# A nanobody against a putative toxin from Nocardia farcinica

The target, a putative toxin from Nocardia farcinica (possibly one domain of it): MQAKESFVGDSGKRRIPDDIDHGQSRLIEVKNVREQRLTEQIADDLSYCEDRGYEFVLITDDNTIIHHSLQALIDQGRIKHVKMDLQS

The starting nanobody, numbered sequentially along its chain: QVQLQESGGGLVQPGGSLRLSCAASGTILSLRSNGWYRQAPGKERELVASIYRNGVLLYAESVEGRFTISRDNVKNTLYLQMNSLKPEDTAMYYCRDYRSGSWGQGTQVTVSS

A model of the two together, with the target as the first chain:
Amino acid sequence: MQAKESFVGDSGKRRIPDDIDHGQSRLIEVKNVREQRLTEQIADDLSYCEDRGYEFVLITDDNTIIHHSLQALIDQGRIKHVKMDLQS
Amino acid sequence: QVQLQESGGGLVQPGGSLRLSCAASGTILSLRSNGWYRQAPGKERELVASIYRNGVLLYAESVEGRFTISRDNVKNTLYLQMNSLKPEDTAMYYCRDYRSGSWGQGTQVTVSS
């Protein structure tokens, strides 16, 4: 079993994303919530990715409502939003 | 050595506006992420707004739509425009350079009739 990798974000807080795949240059966060806002965690993850040329993949439930500030980053192509059925 | 100096606080009536400034030396704000925090009496210091070096702006839910963070890269100064102020915005406001972890001395904002 391999422990999840952590980093210290620009905020100074230690972050433990669901996955960092250095081989594919990708960071993955899974959020199974009713609503998702732009948070300090997500901003730290995005900064990490953009420093390294990594893809930031945000996975949410099909029904998760994305707040407008986070949606703006998705619309700009800075975050790849993937919807999945997380209810099963 | 990083030095941060806040100014622009004061006493203002509800619904009023203030603009806080944070002049920095010993760091280049545009190359870093920075933010404004506040601490009301009896409460923990909380994030108010951040500006990341990649251009992302982040606001606490309680101030979104009323406060605007910005930065003047030529003057090396961080700003917080505070509109539609409420008594619950009363606090000591601090700026922070995230890389150094440095704090300013704070500037008091008091919203009262």

All structures and effects described here are computed predictions, and no binding has been measured.

## CDR2 at the target's Glu50 and Arg78

The first candidate has glycine in place of Asn54 in CDR2 and lysine in place of Arg96 in CDR3. Asn54 hydrogen-bonds to the target's Glu50 and, through its backbone, to Arg78, while Arg96 only grazes the target's Ser11. The pair is predicted to impair binding. Lys96 gains a hydrogen bond to the Ser11 backbone and Gly54 keeps the Arg78 bond, but the Glu50 bond disappears, a plausible cost that cannot be separated from the lysine's effect.

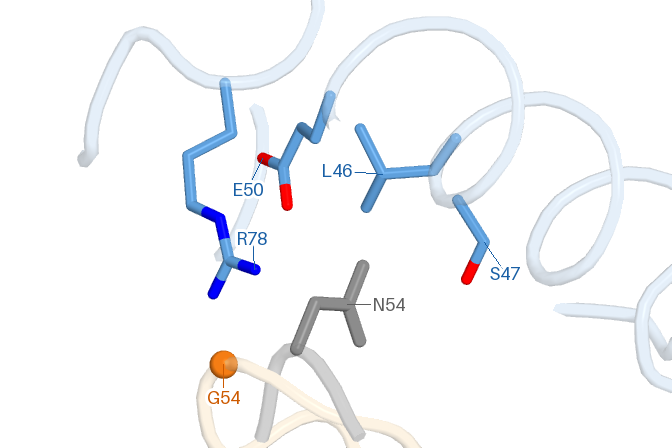
Glycine in place of Asn54 near the target's Leu46, Ser47, Glu50 and Arg78, with the old side chain gray, the new one orange and target residues blue. These views use one predicted model apiece and draw its polar contacts as dashes; the text counts only contacts that most of the models share.

Next comes tyrosine in place of Asn54, again replacing the partner of the target's Glu50. This candidate is predicted to bind more weakly. The ring lies against the target's Glu50 and Asp51 and hydrogen-bonds to Asp51, which apparently does not make up for the small amide's bond to Glu50.

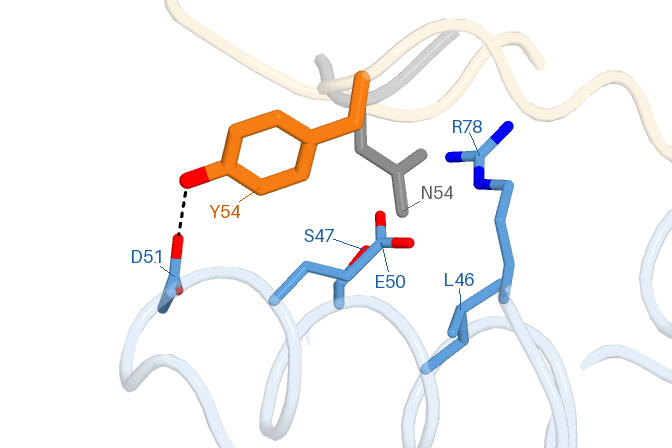
Tyrosine in place of Asn54, with the target's Glu50, Asp51 and Arg78.

## The CDRs around the target's Asp10 and Leu38

With the starting design still the current lead, a candidate puts aspartate in place of Ser33 in CDR1 and asparagine in place of Leu58 in CDR2. Ser33 touches and hydrogen-bonds to the target's Asp10, and Leu58 rests on its Leu38, Thr39 and Glu40. The calculation strongly disfavors the pair and finds no reliable binding mode. Either mutation could be responsible, since one brings a negative charge toward Asp10 and the other makes a hydrophobic contact polar.

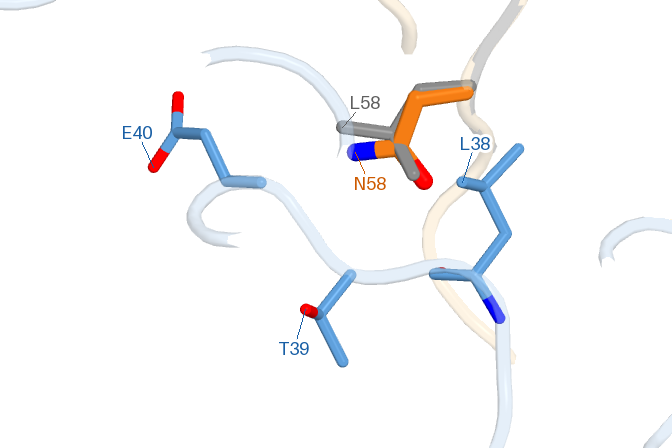
Asparagine in place of Leu58, overlaid on the earlier pose beside the target's Leu38, Thr39 and Glu40.

Another candidate has leucine in place of Tyr52 and phenylalanine in place of Leu57, both in CDR2. Tyr52 lies against the target's Asp10, Ala43 and Ser47 and hydrogen-bonds to Asp44, whereas Leu57 merely brushes its Leu38. By the model, this one is far less likely to bind, and its placement is uncertain. Leucine has neither a flat ring nor a hydroxyl, making position 52 the likelier cause.

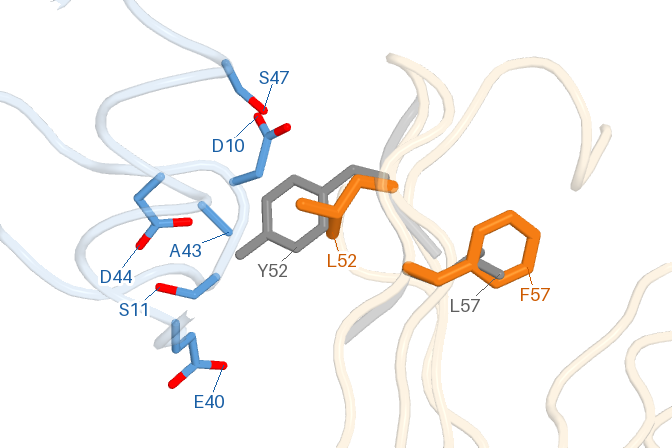
Leucine in place of Tyr52 and phenylalanine in place of Leu57, with the target's Asp10, Ala43, Asp44 and Ser47.

Valine in place of Leu58 is then paired with glycine in place of Tyr98. The leucine covers the target's Leu38 to Glu40, and the CDR3 tyrosine leans on its Asp10 and Ser11. The candidate is predicted to bind better and becomes the current lead. Val58 still touches Leu38 and Thr39, while Gly98 makes little contact. In CDR1, Arg32 now meets Asp10, and Ser33 trades its earlier hydrogen bond for backbone-mediated ones. Removing the ring may let this target loop settle against CDR1, though neither mutation is tested alone.

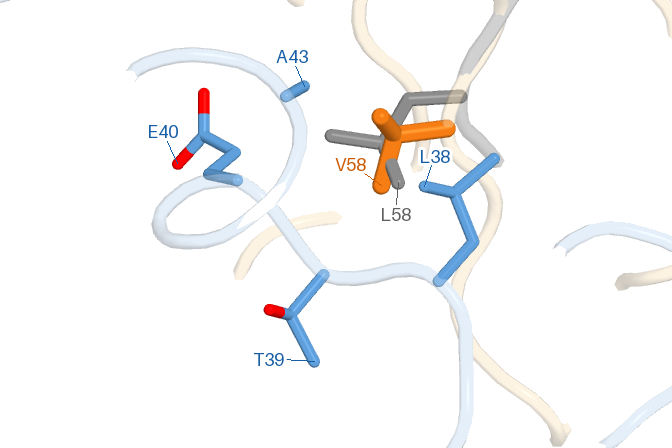
Valine in place of Leu58, with the target's Leu38, Thr39, Glu40 and Ala43.

The next candidate carries asparagine in place of Arg32, which touches the target's Asp10, and asparagine in place of Tyr59, which skims its Arg37. Predicted binding is essentially unchanged, so the current lead stays. Neither asparagine holds a steady contact, and Ser33 loses its backbone-mediated bonds to Asp10, suggesting that these interactions are dispensable.

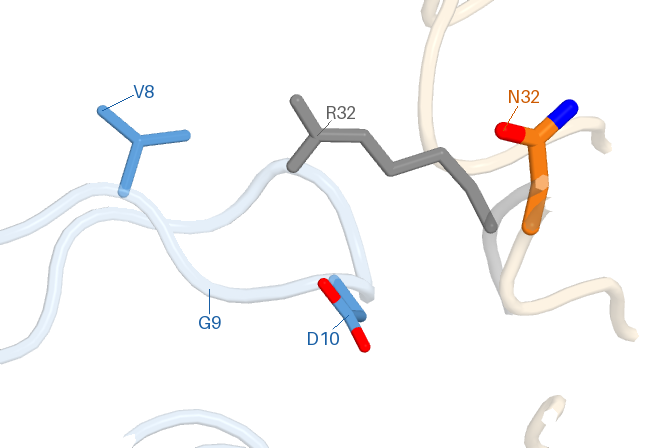
Asparagine in place of Arg32, with the target's Val8, Gly9 and Asp10.

Also in CDR1, threonine in place of Ser33 comes with methionine in place of Asn34. Ser33 touches the target's Asp10 and hydrogen-bonds with Asp10 and Ser11, while Asn34 has no lasting target contact. The calculation favors this candidate, and both mutations enter the current lead. Thr33 rests on Asp10 without those hydrogen bonds, Met34 stays clear of the target, and the binder's Arg99 gains a salt bridge to Asp10. Arg32 lets go of Asp10, and framework Tyr37 of the target's Lys13. A slightly reshaped loop might explain the gain.

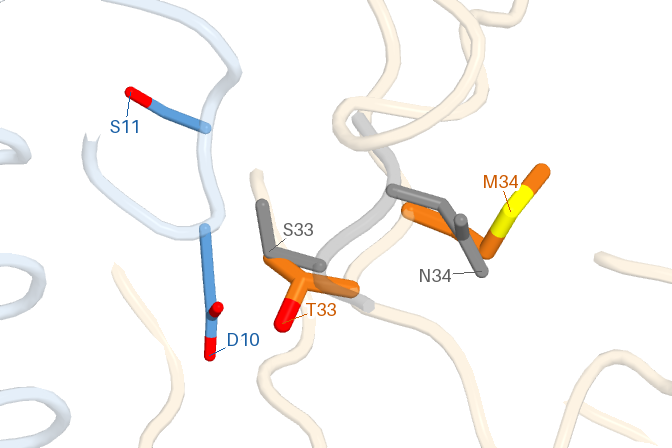
Threonine in place of Ser33 and methionine in place of Asn34, with the target's Asp10 and Ser11.

## The center and edges of the interface

A candidate now has alanine in place of Tyr52 and lysine in place of Arg99. In the current lead, Tyr52 contacts the target's Asp10, Ala43 and Asp44, hydrogen-bonding to Asp44 and the Glu40 backbone, and Arg99 pairs with Asp10. Binding is predicted to be much worse. Ala52 no longer reaches the target, and Lys99 hardly meets Asp10. The binder's Ser50 also loses its bond to Glu40, and Asn54 its bond to Arg78, so the ring may help position its neighbors.

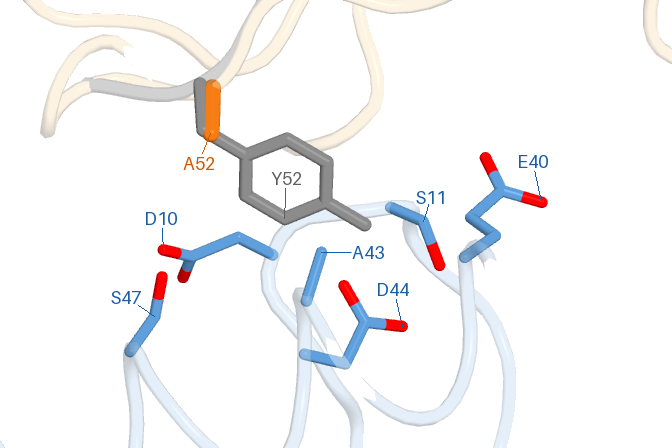
Alanine in place of Tyr52, with the target's Asp10, Glu40, Ala43, Asp44 and Ser47.

Aspartate in place of Ile28 changes a CDR1 residue that has no steady contact with the target. The mutation is predicted to improve binding and joins the current lead. Asp28 also stays away from the target. Elsewhere, the binder's Val56 now touches the target's Leu73, and the Arg99 salt bridge disappears. The contacts offer no clear explanation.

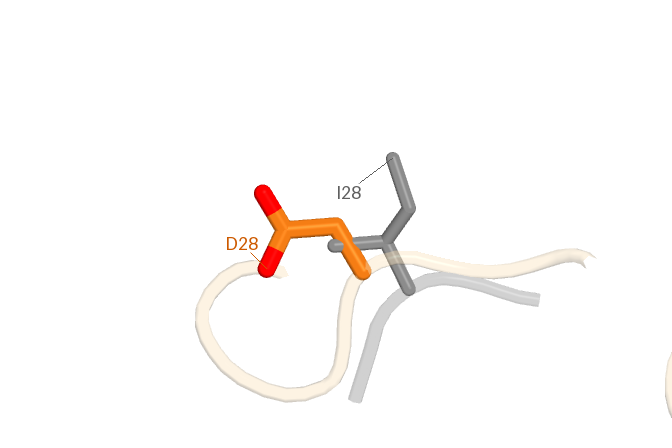
Aspartate in place of Ile28, with no target residue near enough to draw.

Threonine in place of Asn54 is tried with serine in place of Gly98. Asn54 bonds to the target's Glu50 and Arg78, and Gly98 lightly touches its Asp10 to Gly12. The candidate is predicted to bind far more weakly. Thr54 meets the target's Ser47 and keeps the Arg78 bond but, like glycine and tyrosine, lacks the Glu50 bond. Ser98 presses on Ser11, while the binder's Tyr37 and Ser50 release Glu40 and Val58 leaves Leu38. Both mutations may contribute.

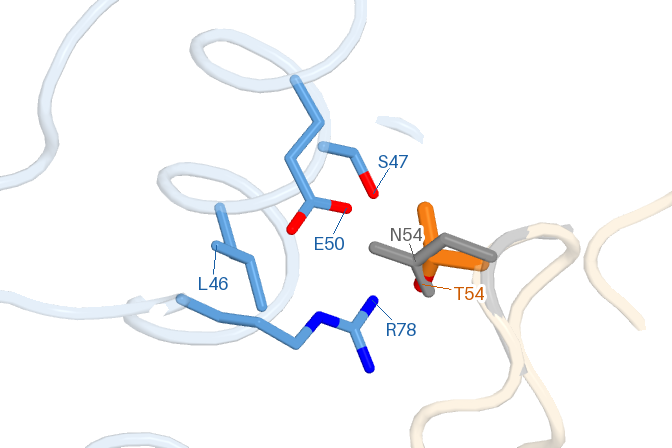
Threonine in place of Asn54, with the target's Leu46, Ser47, Glu50 and Arg78.

Isoleucine in place of Leu57 alters a side chain that just grazes the target's Leu38. The model sees little difference, and the current lead is kept. Ile57 touches Leu38 equally lightly, as might be expected of a conservative swap at the rim, although neighboring Val58 loses a contact with the target's Glu40.

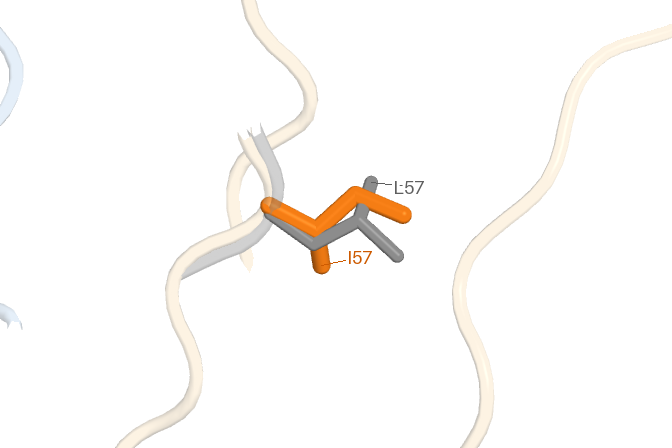
Isoleucine in place of Leu57, with no target residue within drawing range.

## CDR2 along the target's helices

One candidate combines phenylalanine in place of Ser50 with lysine in place of Tyr52. Ser50 hydrogen-bonds to the target's Glu40, and Tyr52 spans its Asp10, Glu40, Ala43 and Asp44. The pair is heavily disfavored by the calculation, which yields no trustworthy pose. Phenylalanine may crowd Glu40, and a flexible lysine probably cannot stand in for the ring, despite the acidic surroundings.

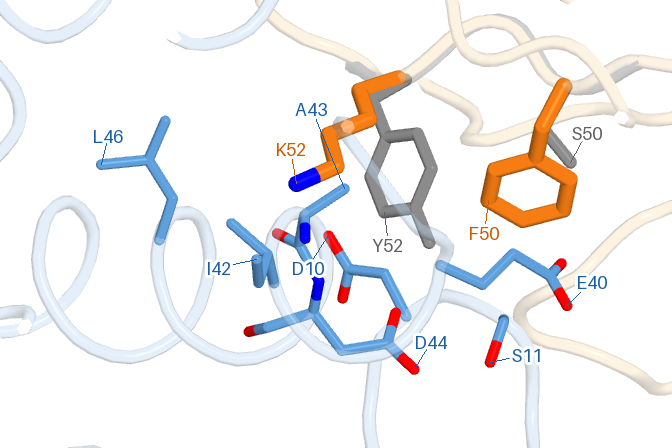
Lysine in place of Tyr52 and phenylalanine in place of Ser50, laid onto the earlier pose with the target's Asp10, Glu40, Ala43 and Asp44.

Aspartate in place of Val56 comes with tyrosine in place of Leu57. Val56 rests on the target's Leu73, and Leu57 brushes its Leu38. The pair is predicted to impair binding severely. Tyr57 remains peripheral, while Asp56 forms a salt bridge with the target's Arg78 and Asn54 loses its backbone bond to that arginine. The new charge pair may be a poor trade for that bond and the hydrophobic contact.

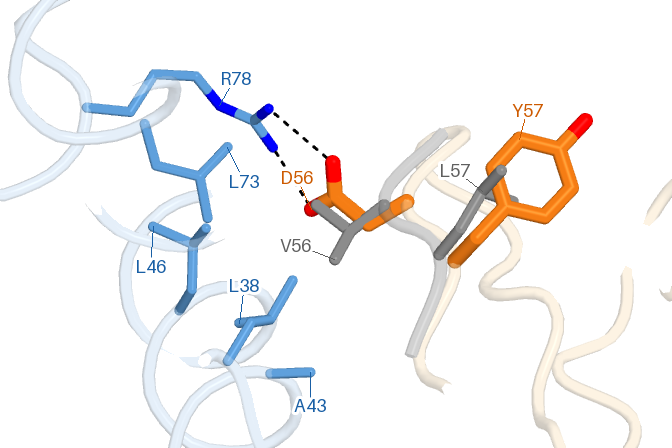
Aspartate in place of Val56 and tyrosine in place of Leu57, with the target's Leu38, Leu73 and Arg78.

Another candidate puts glutamate in place of Ser50, which bonds to the target's Glu40, and serine in place of Gly98, which skims its Asp10 to Gly12. By the model, it is less likely to bind. Glu50 of the binder lies against Glu40 of the target, where the like charges should repel. Ser98 again presses on Ser11, and again Tyr37 releases Glu40 and Val58 leaves Leu38, hinting that a side chain at position 98 shifts the fit.

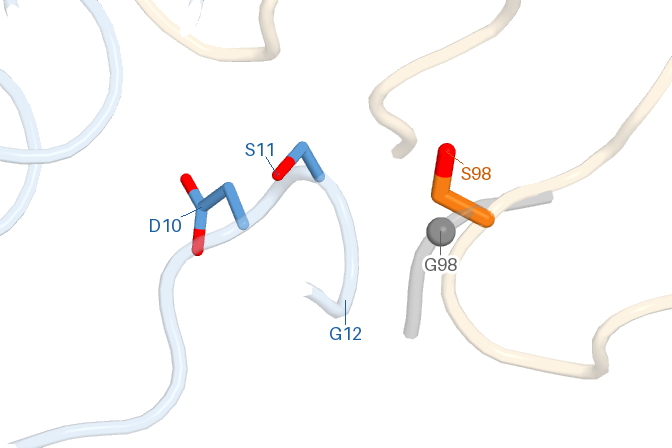
Serine in place of Gly98, with the target's Asp10, Ser11 and Gly12.

Serine in place of Tyr52 replaces the ring that lies on the target's Asp10, Ala43 and Asp44 and bonds to Asp44 and Glu40. This candidate is predicted to bind much more weakly. Ser52 only grazes the target's Ser47, and the binder's bonds from Ser50 to Glu40 and from Asn54 to Arg78 vanish, as they do with alanine. This single mutation suggests that a hydroxyl needs the ring's reach and bulk to be useful here.

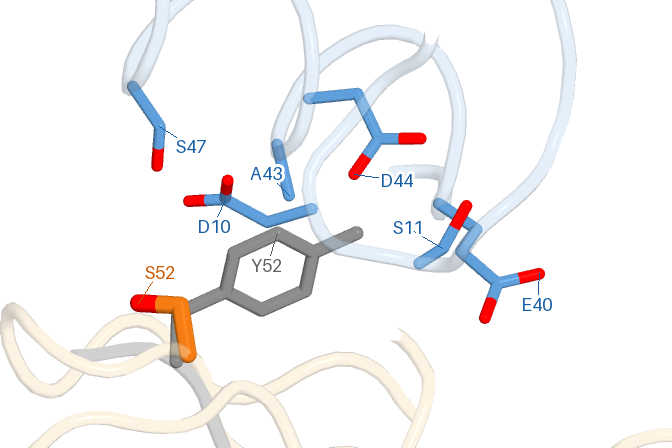
Serine in place of Tyr52, with the target's Asp10, Glu40, Ala43, Asp44 and Ser47.

Glycine in place of Thr33 is paired with leucine in place of Val56. Thr33 sits on the target's Asp10, and Val56 on its Leu73. The model predicts far worse binding. Gly33 nearly loses Asp10, while Leu56 reaches the target's Ala43 and Leu46 as well as Leu73. Asn54 gains a bond to Ser47 but loses the one to Arg78. The larger leucine may displace CDR2, though the missing threonine could matter as much.

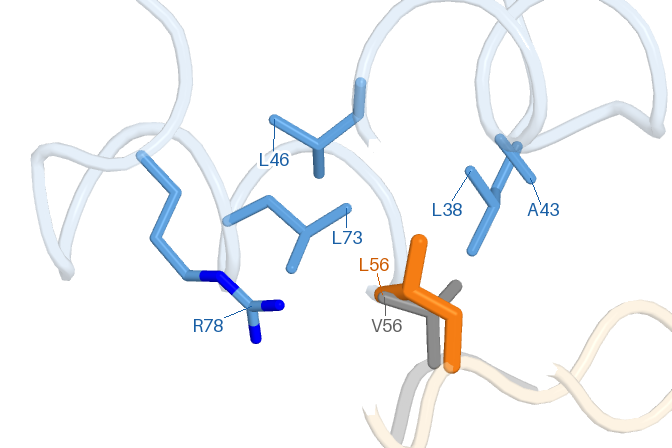
Leucine in place of Val56, with the target's Ala43, Leu46, Leu73 and Arg78.

## The interface as a whole

The best design has aspartate in place of Ile28, threonine in place of Ser33, methionine in place of Asn34, valine in place of Leu58 and glycine in place of Tyr98. It is predicted to bind far better than the starting nanobody, with a confidently modelled interface.

Its sequence: QVQLQESGGGLVQPGGSLRLSCAASGTDLSLRTMGWYRQAPGKERELVASIYRNGVLVYAESVEGRFTISRDNVKNTLYLQMNSLKPEDTAMYYCRDGRSGSWGQGTQVTVSS

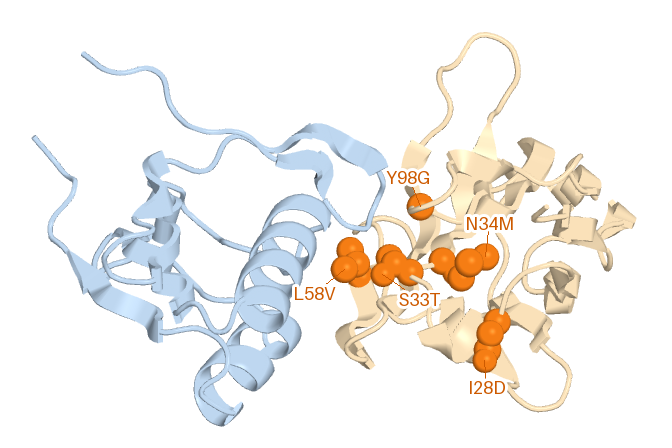
The final complex, with the target pale blue, the binder pale orange and side chains that differ from the start as orange spheres.

The predictions favor a binder centered on CDR2, with tyrosine at 52 against the target's Ala43 and Asp44 and asparagine at 54 linking its Glu50 and Arg78. They also favor a small hydrogen-bond donor at 50 facing Glu40, and compact valines at 56 and 58 against Leu73 and Leu38. Near the target's Asp10, they prefer threonine at 33 and glycine at 98, although the evidence at 33, 50, 56, 58 and 98 comes from paired mutations.

Other modelled contacts go untested. The binder's Arg53 forms salt bridges with the target's Asp10 and Asp51, framework Tyr37 and Leu47 meet its Glu40, and framework Glu61 and Glu64 meet its Arg37.

The calculations argue against replacing Tyr52 or Asn54, placing acids beside the target's Asp10 or Glu40, and adding charge or bulk at 56. A new contact may not help if it costs the hydrogen bonds that hold CDR2 to the target.